# Designing a minibinder against a bacterial nucleotidyltransferase domain

The target sequence's only tryptophan lay in the binding site, among acidic and hydrophobic residues. The target was a bacterial nucleotidyltransferase domain-containing protein, and the binder had 73 residues. All structures and effects on binding were computed, and nothing was measured at the bench.

Target: MAPVDISKVKSFLAEKEKKRERQLKERLKKAHADFLSIVRMIIDKYNPRKIYQWGSLIHSEHFSELSDIDIALEGISSVEQLFQLYGDAMKMTDFPLDIVEIEKLEPEFRKIIIEHGKLIYEREDKNIGSD

Starting binder: DDDDEDIIERLTRIIERLQYIIRALKMIAFRISQSDDDSDDSEERYRFLMRQIRILTPIINRLIRIVVRLLNN

Computed backbone of the complex, before any changes:
Amino acid sequence: MAPVDISKVKSFLAEKEKKRERQLKERLKKAHADFLSIVRMIIDKYNPRKIYQWGSLIHSEHFSELSDIDIALEGISSVEQLFQLYGDAMKMTDFPLDIVEIEKLEPEFRKIIIEHGKLIYEREDKNIGSD
Amino acid sequence: DDDDEDIIERLTRIIERLQYIIRALKMIAFRISQSDDDSDDSEERYRFLMRQIRILTPIINRLIRIVVRLLNN
């Protein structure tokens, strides 16, 4: 039986850990890029009142493997439009999507998104010319 | 067309039920992530919840894809 080289085992494990960390960073970067592209499409095509990013709500240092794209919308007029929006977004990413309407959420969950989520877009007031 | 509308309505209810389940799982995971408890038991519960979410989300997305196809027919 050849003796185990502890130094080589430690080096192997350290390199494997660095590779995993790099892969996680690359996945997060890709997910963020897809998120931004989807947000731009939603604004341009569906004209929502507000968009929240809420995936960071379940962020934790122990949580490193999930790269879902989590979006909350306010001001989409119908379920049919929401499904069309969902379909358009699914063409833009391979990451799992969770898109919710703020108006339809249970009060407790809605409060969590509004208080702990990140408001990333709010439609401008259309009062130009009044007064 | 009428049959498609019935199928869409039934699928929508299933999707909404599954989305409710995912929100419940995410709320529990949120509470764990806000806790100062870094114990092995807490981490195991968190990972279990995230695994369930990871299994369910693609299922919901697949169901939504079916609904979108029916809407576009």

At the start, binder helix 1 touched that tryptophan, W54, and the target surface around F109. Helix 2 ran past target P96, M90 and F83.

## 1. Q19→E, D38→E, Y46→W

Q19→E, D38→E and Y46→W: no real change in predicted binding, so the starting design remained the current lead. The helix 2 tryptophan kept tyrosine's hydrogen bond to the target I58 backbone and its contact with F63, and also reached H59. In the binder's loop, E38 bonded to target H62, while E19 stayed peripheral.

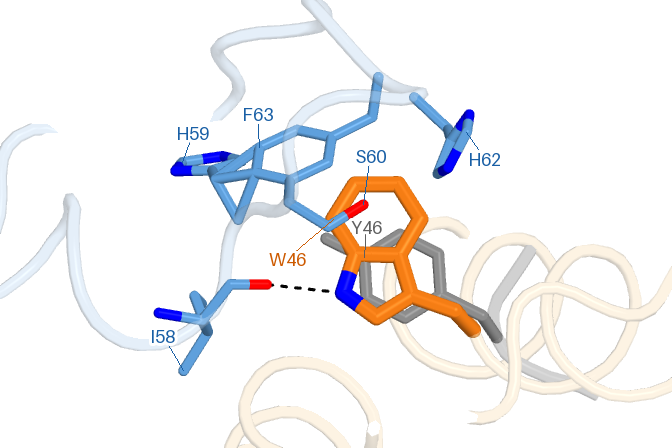
Y46→W near target I58, H59 and F63, with the old side chain gray, the new one orange and target residues blue. Throughout, dashed lines are the polar contacts of just the one model drawn; a bond that most other predictions lack is treated as absent in the text.

## 2. R23→F, F30→L

The pair R23→F and F30→L was predicted to underperform the current lead. On helix 1, F23 exchanged a salt bridge to target E106 for broader hydrophobic contact, while L30 no longer reached target I112 and H116. Either loss may have outweighed the added packing.

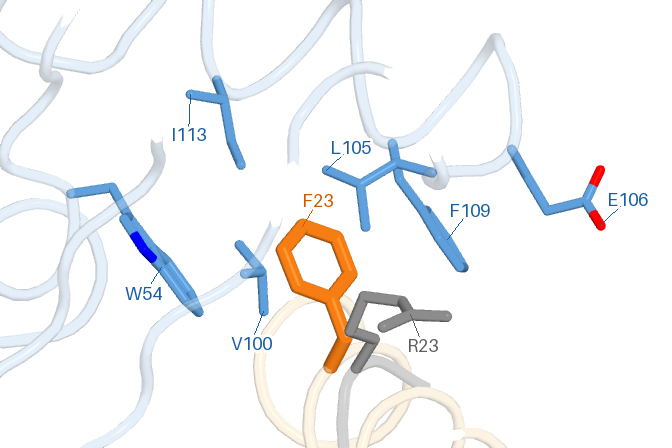
R23→F among target W54, L105, E106 and F109.

## 3. K26→V, Y46→V

The short version for K26→V and Y46→V: likely worse binding in the model. On helix 1, V26 still lay against target W54 but could not replace lysine's salt bridges to D70 and D98. Binder V46 made no lasting contact, so both mutations removed polar anchors.

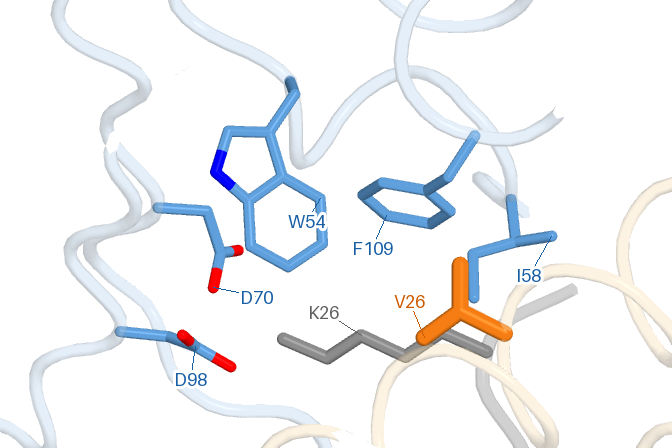
K26→V beside target W54, D70 and D98.

## 4. Y46→V, L71→F

As a result of Y46→V and L71→F, predicted affinity fell. V46 left target I58 and F63 for H62, whereas F71, near the end of helix 2, met target E80 and F83 as leucine had. That made the missing tyrosine the likelier cause.

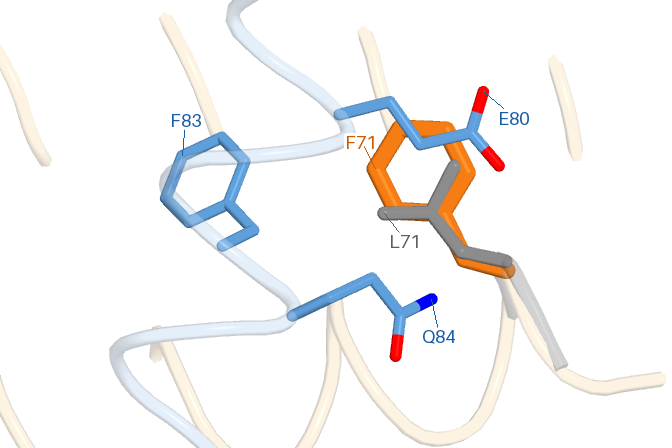
L71→F near target E80, F83 and Q84.

## 5. Y20→N, Y46→I, N72→T

The variant with Y20→N, Y46→I and N72→T was expected to bind less tightly than the current lead. All three positions disengaged, giving up packing against target E106 and F63 and hydrogen bonds to target I58 and Q84. No single loss could be blamed.

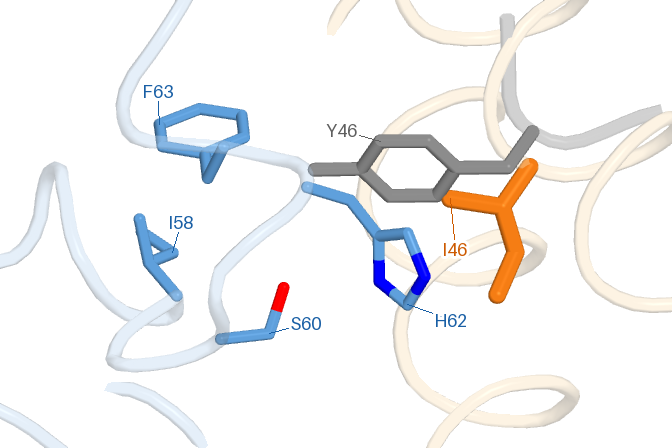
Y46→I with target I58, H62 and F63.

## 6. T12→F, R54→K, N61→D

T12→F, R54→K and N61→D: a far worse predicted binder. Midway along helix 2, N61 had hydrogen-bonded to the target L97 backbone. Aspartate lost that bond, plausibly because its side chain cannot donate one. Binder F12 added contact with target V79, but K54 lacked the salt bridge to target E65.

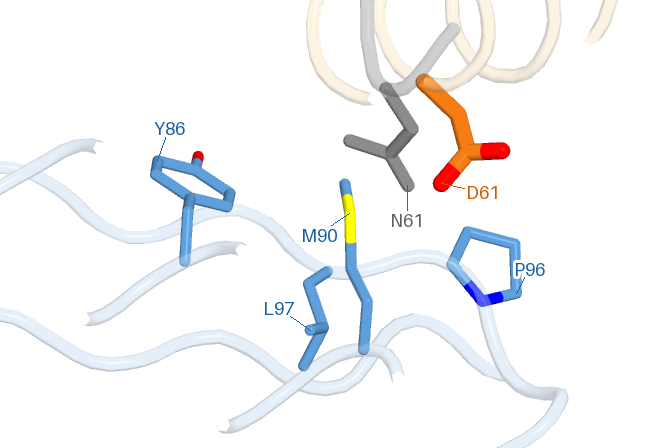
N61→D beside target Y86, M90 and L97.

## 7. I22→V, R23→K

Set against the current lead, I22→V with R23→K roughly matched it in predicted binding. Lysine preserved the positive charge, the salt bridge to target E106 and contact with F109. Binder position 22 only grazed target D98 with either side chain.

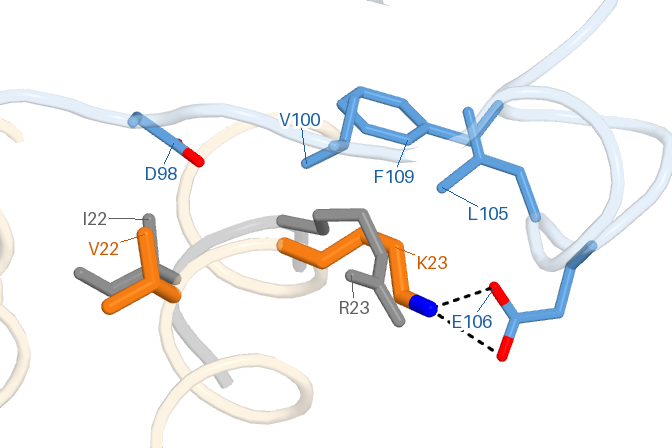
R23→K and I22→V near target D98, E106 and F109.

## 8. F30→I, S33→W, N61→I

In brief, F30→I, S33→W and N61→I gave much worse predicted binding. I30 lost the ring's contacts with target L57, I112 and H116. I61 still touched target M90 but could not bond to the L97 backbone. A new hydrogen bond from binder W33 to target H62 evidently did not compensate.

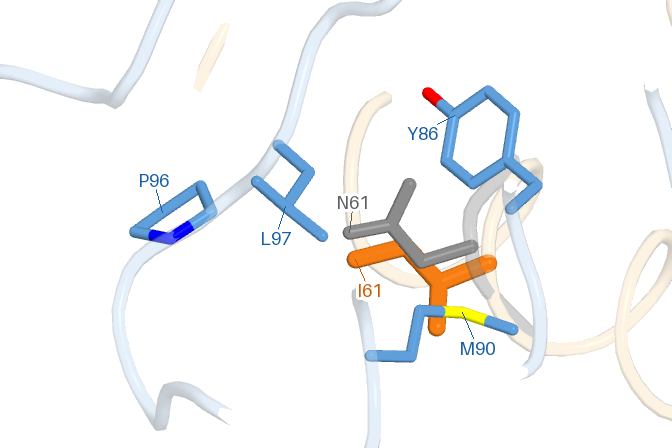
N61→I beside target M90, P96 and L97.

## 9. R23→E, K26→R

With R23→E and K26→R, computed affinity dropped sharply. E23 bonded to the target E106 backbone, but replaced a salt bridge with a possibly repulsive negative charge. R26 paired with target D68, D70 and D98 yet lost contact with W54, so it too may have contributed.

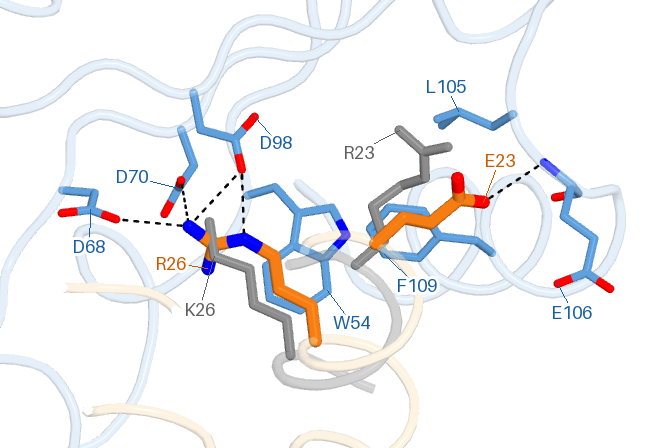
K26→R and R23→E among target W54, D68, D70, D98 and E106.

## 10. K26→A, M27→I, Y46→L

The candidate with K26→A, M27→I and Y46→L was expected to bind far less tightly than the current lead. Alanine abandoned the salt bridges to target D70 and D98, and leucine lost the bond to target I58. Binder I27 retained methionine's partners, which pointed to the other two mutations.

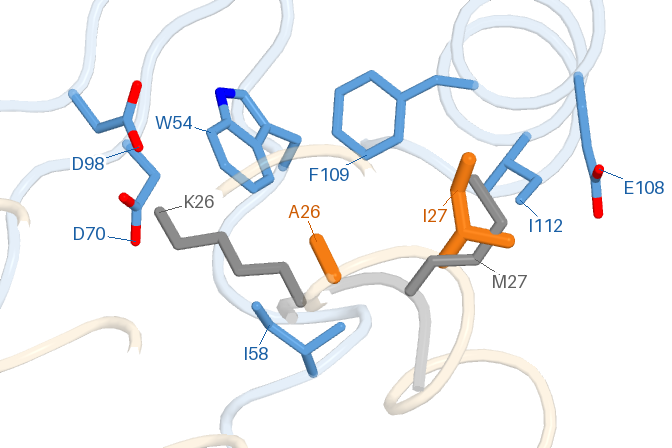
K26→A and M27→I near target D70, D98, F109 and I112.

## 11. R23→L, F30→L, L71→V

R23→L, F30→L and L71→V: a worse binder in the model. L23 swapped the salt bridge to target E106 for hydrophobic contacts, L30 left target I112, and V71 no longer reached target F83. The whole binder also shifted and lost its bond to target L97, obscuring the individual effects.

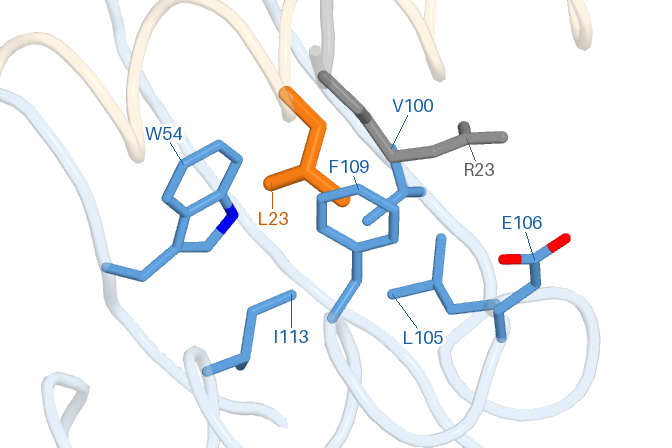
R23→L among target W54, L105, F109 and I113.

## 12. M50→V, R54→K, R65→M

The helix 2 set M50→V, R54→K and R65→M was predicted to stand about level with the current lead. V50 moved from target I58 to L66, K54 replaced the salt bridge to target E65 with a bond to its backbone, and M65 stayed on target M90. That salt bridge therefore seemed dispensable.

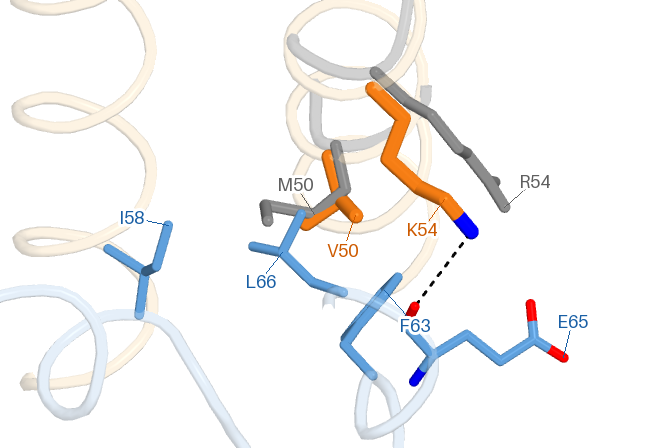
M50→V and R54→K near target I58, E65 and L66.

## 13. R23→N, T57→V

The short version for R23→N and T57→V: likely better binding in the model, and both mutations were carried forward. Valine replaced threonine's hydroxyl with a methyl group and touched target L97 as well as P96, suggesting a better nonpolar fit. N23 kept only target F109, while binder Q19 gained a hydrogen bond to target D98 and packing against V100. Either mutation could have supplied the gain.

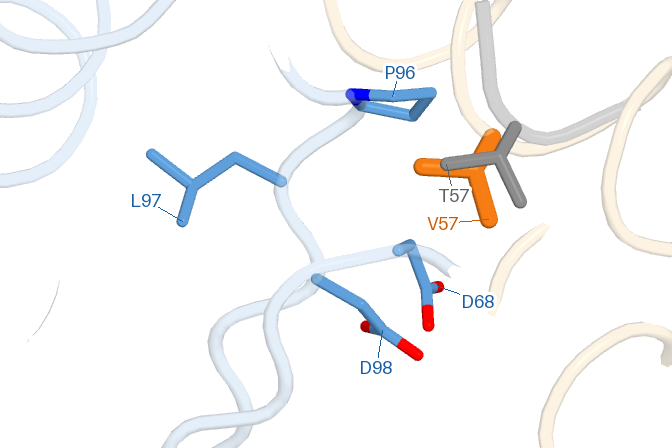
T57→V beside target P96, L97 and D98.

## 14. K26→L, I64→V, L71→V

As a result of K26→L, I64→V and L71→V, much predicted affinity was lost. The binder could not be placed reliably, so its new contacts were unknown. In the current lead, K26 paired with target D68, D70 and D98, making the removal of its charge a plausible cause.

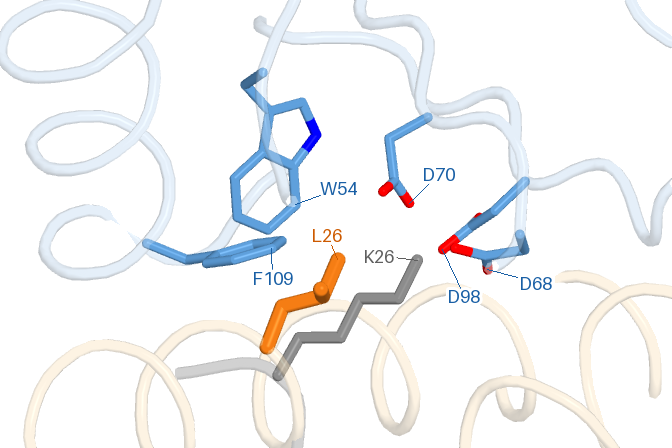
K26→L laid onto the earlier design's pose, near target W54, D68, D70 and D98.

## 15. Y20→R, S33→L, V68→Q

The variant with Y20→R, S33→L and V68→Q was expected to bind about as well as the current lead, which was retained. R20 lost target E106, L33 settled against target H62, and Q68 traded target F83 for hydrogen bonds to Q84 and D88. Gains and losses may have cancelled.

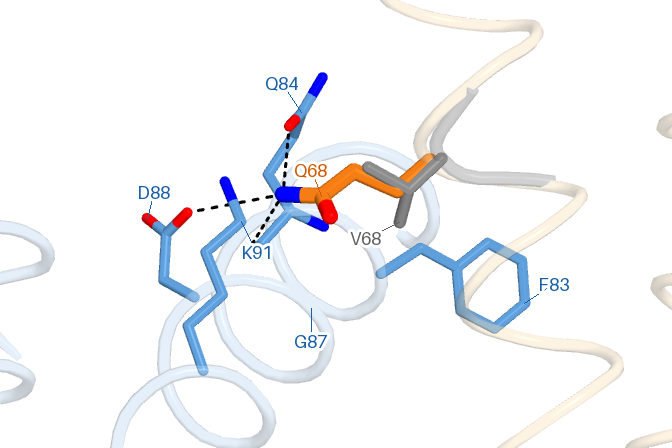
V68→Q near target F83, Q84 and D88.

## 16. K26→E, R47→P, V68→R

K26→E, R47→P and V68→R: a much worse predicted binder. No trustworthy complex emerged, so explanations rested on chemistry. Glutamate would face three target aspartates, proline would remove a salt bridge to target E65 and could distort helix 2, and arginine would put a charge beside target F83.

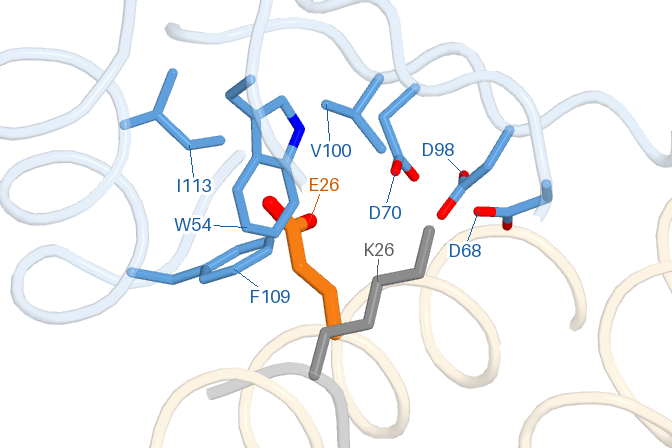
K26→E laid onto the earlier design's pose, near target D68, D70 and D98.

## 17. Y20→F, R54→H, I64→V

The set Y20→F, R54→H and I64→V was predicted to outperform the current lead and replaced it. H54 kept arginine's contact with target L66 and added a hydrogen bond to its backbone. F20 stayed against target E106, and V64 against target F83, Y86 and M90. The new bond was a possible explanation, although no mutation was tested alone.

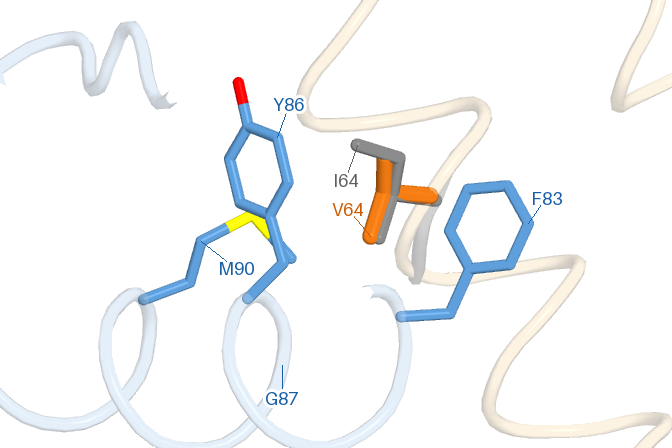
I64→V among target F83, Y86 and M90.

## The final design

Candidate 17 was the best predicted binder overall, carrying Y20→F, R23→N, R54→H, T57→V and I64→V.

Final binder: DDDDEDIIERLTRIIERLQFIINALKMIAFRISQSDDDSDDSEERYRFLMRQIHILVPIINRLVRIVVRLLNN

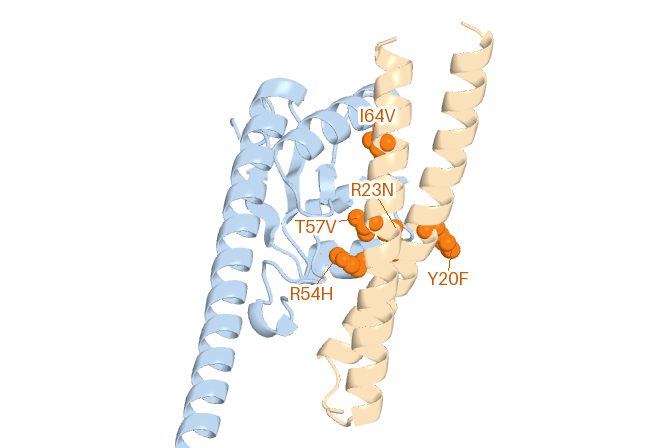
The final complex, with the target pale blue, the binder pale orange and side chains changed from the start as orange spheres.

## What this target wanted

On helix 1, the predictions favored K26, whose carbon chain lay against target W54 and F109 while its charge met D68, D70 and D98. They also favored an aromatic F30 against target I112 and H116. Binder position 23 accepted lysine or asparagine, whereas candidates with acidic or hydrophobic residues there fared worse.

On helix 2, they favored hydrogen bonds to the target backbone from N61 and H54, and a small nonpolar V57 against target P96 and L97. Binder V64, V67 and V68 joined T12 and I15 of helix 1 around target F83. Aromatic residues seemed preferable at binder position 46, although Y46 made no steady contact in the final complex.

Every candidate that replaced binder K26, F30 or N61, or made position 46 aliphatic, had weaker predicted binding. These mutations always came with others, so their individual costs remained inferred, but the predictions favored avoiding them.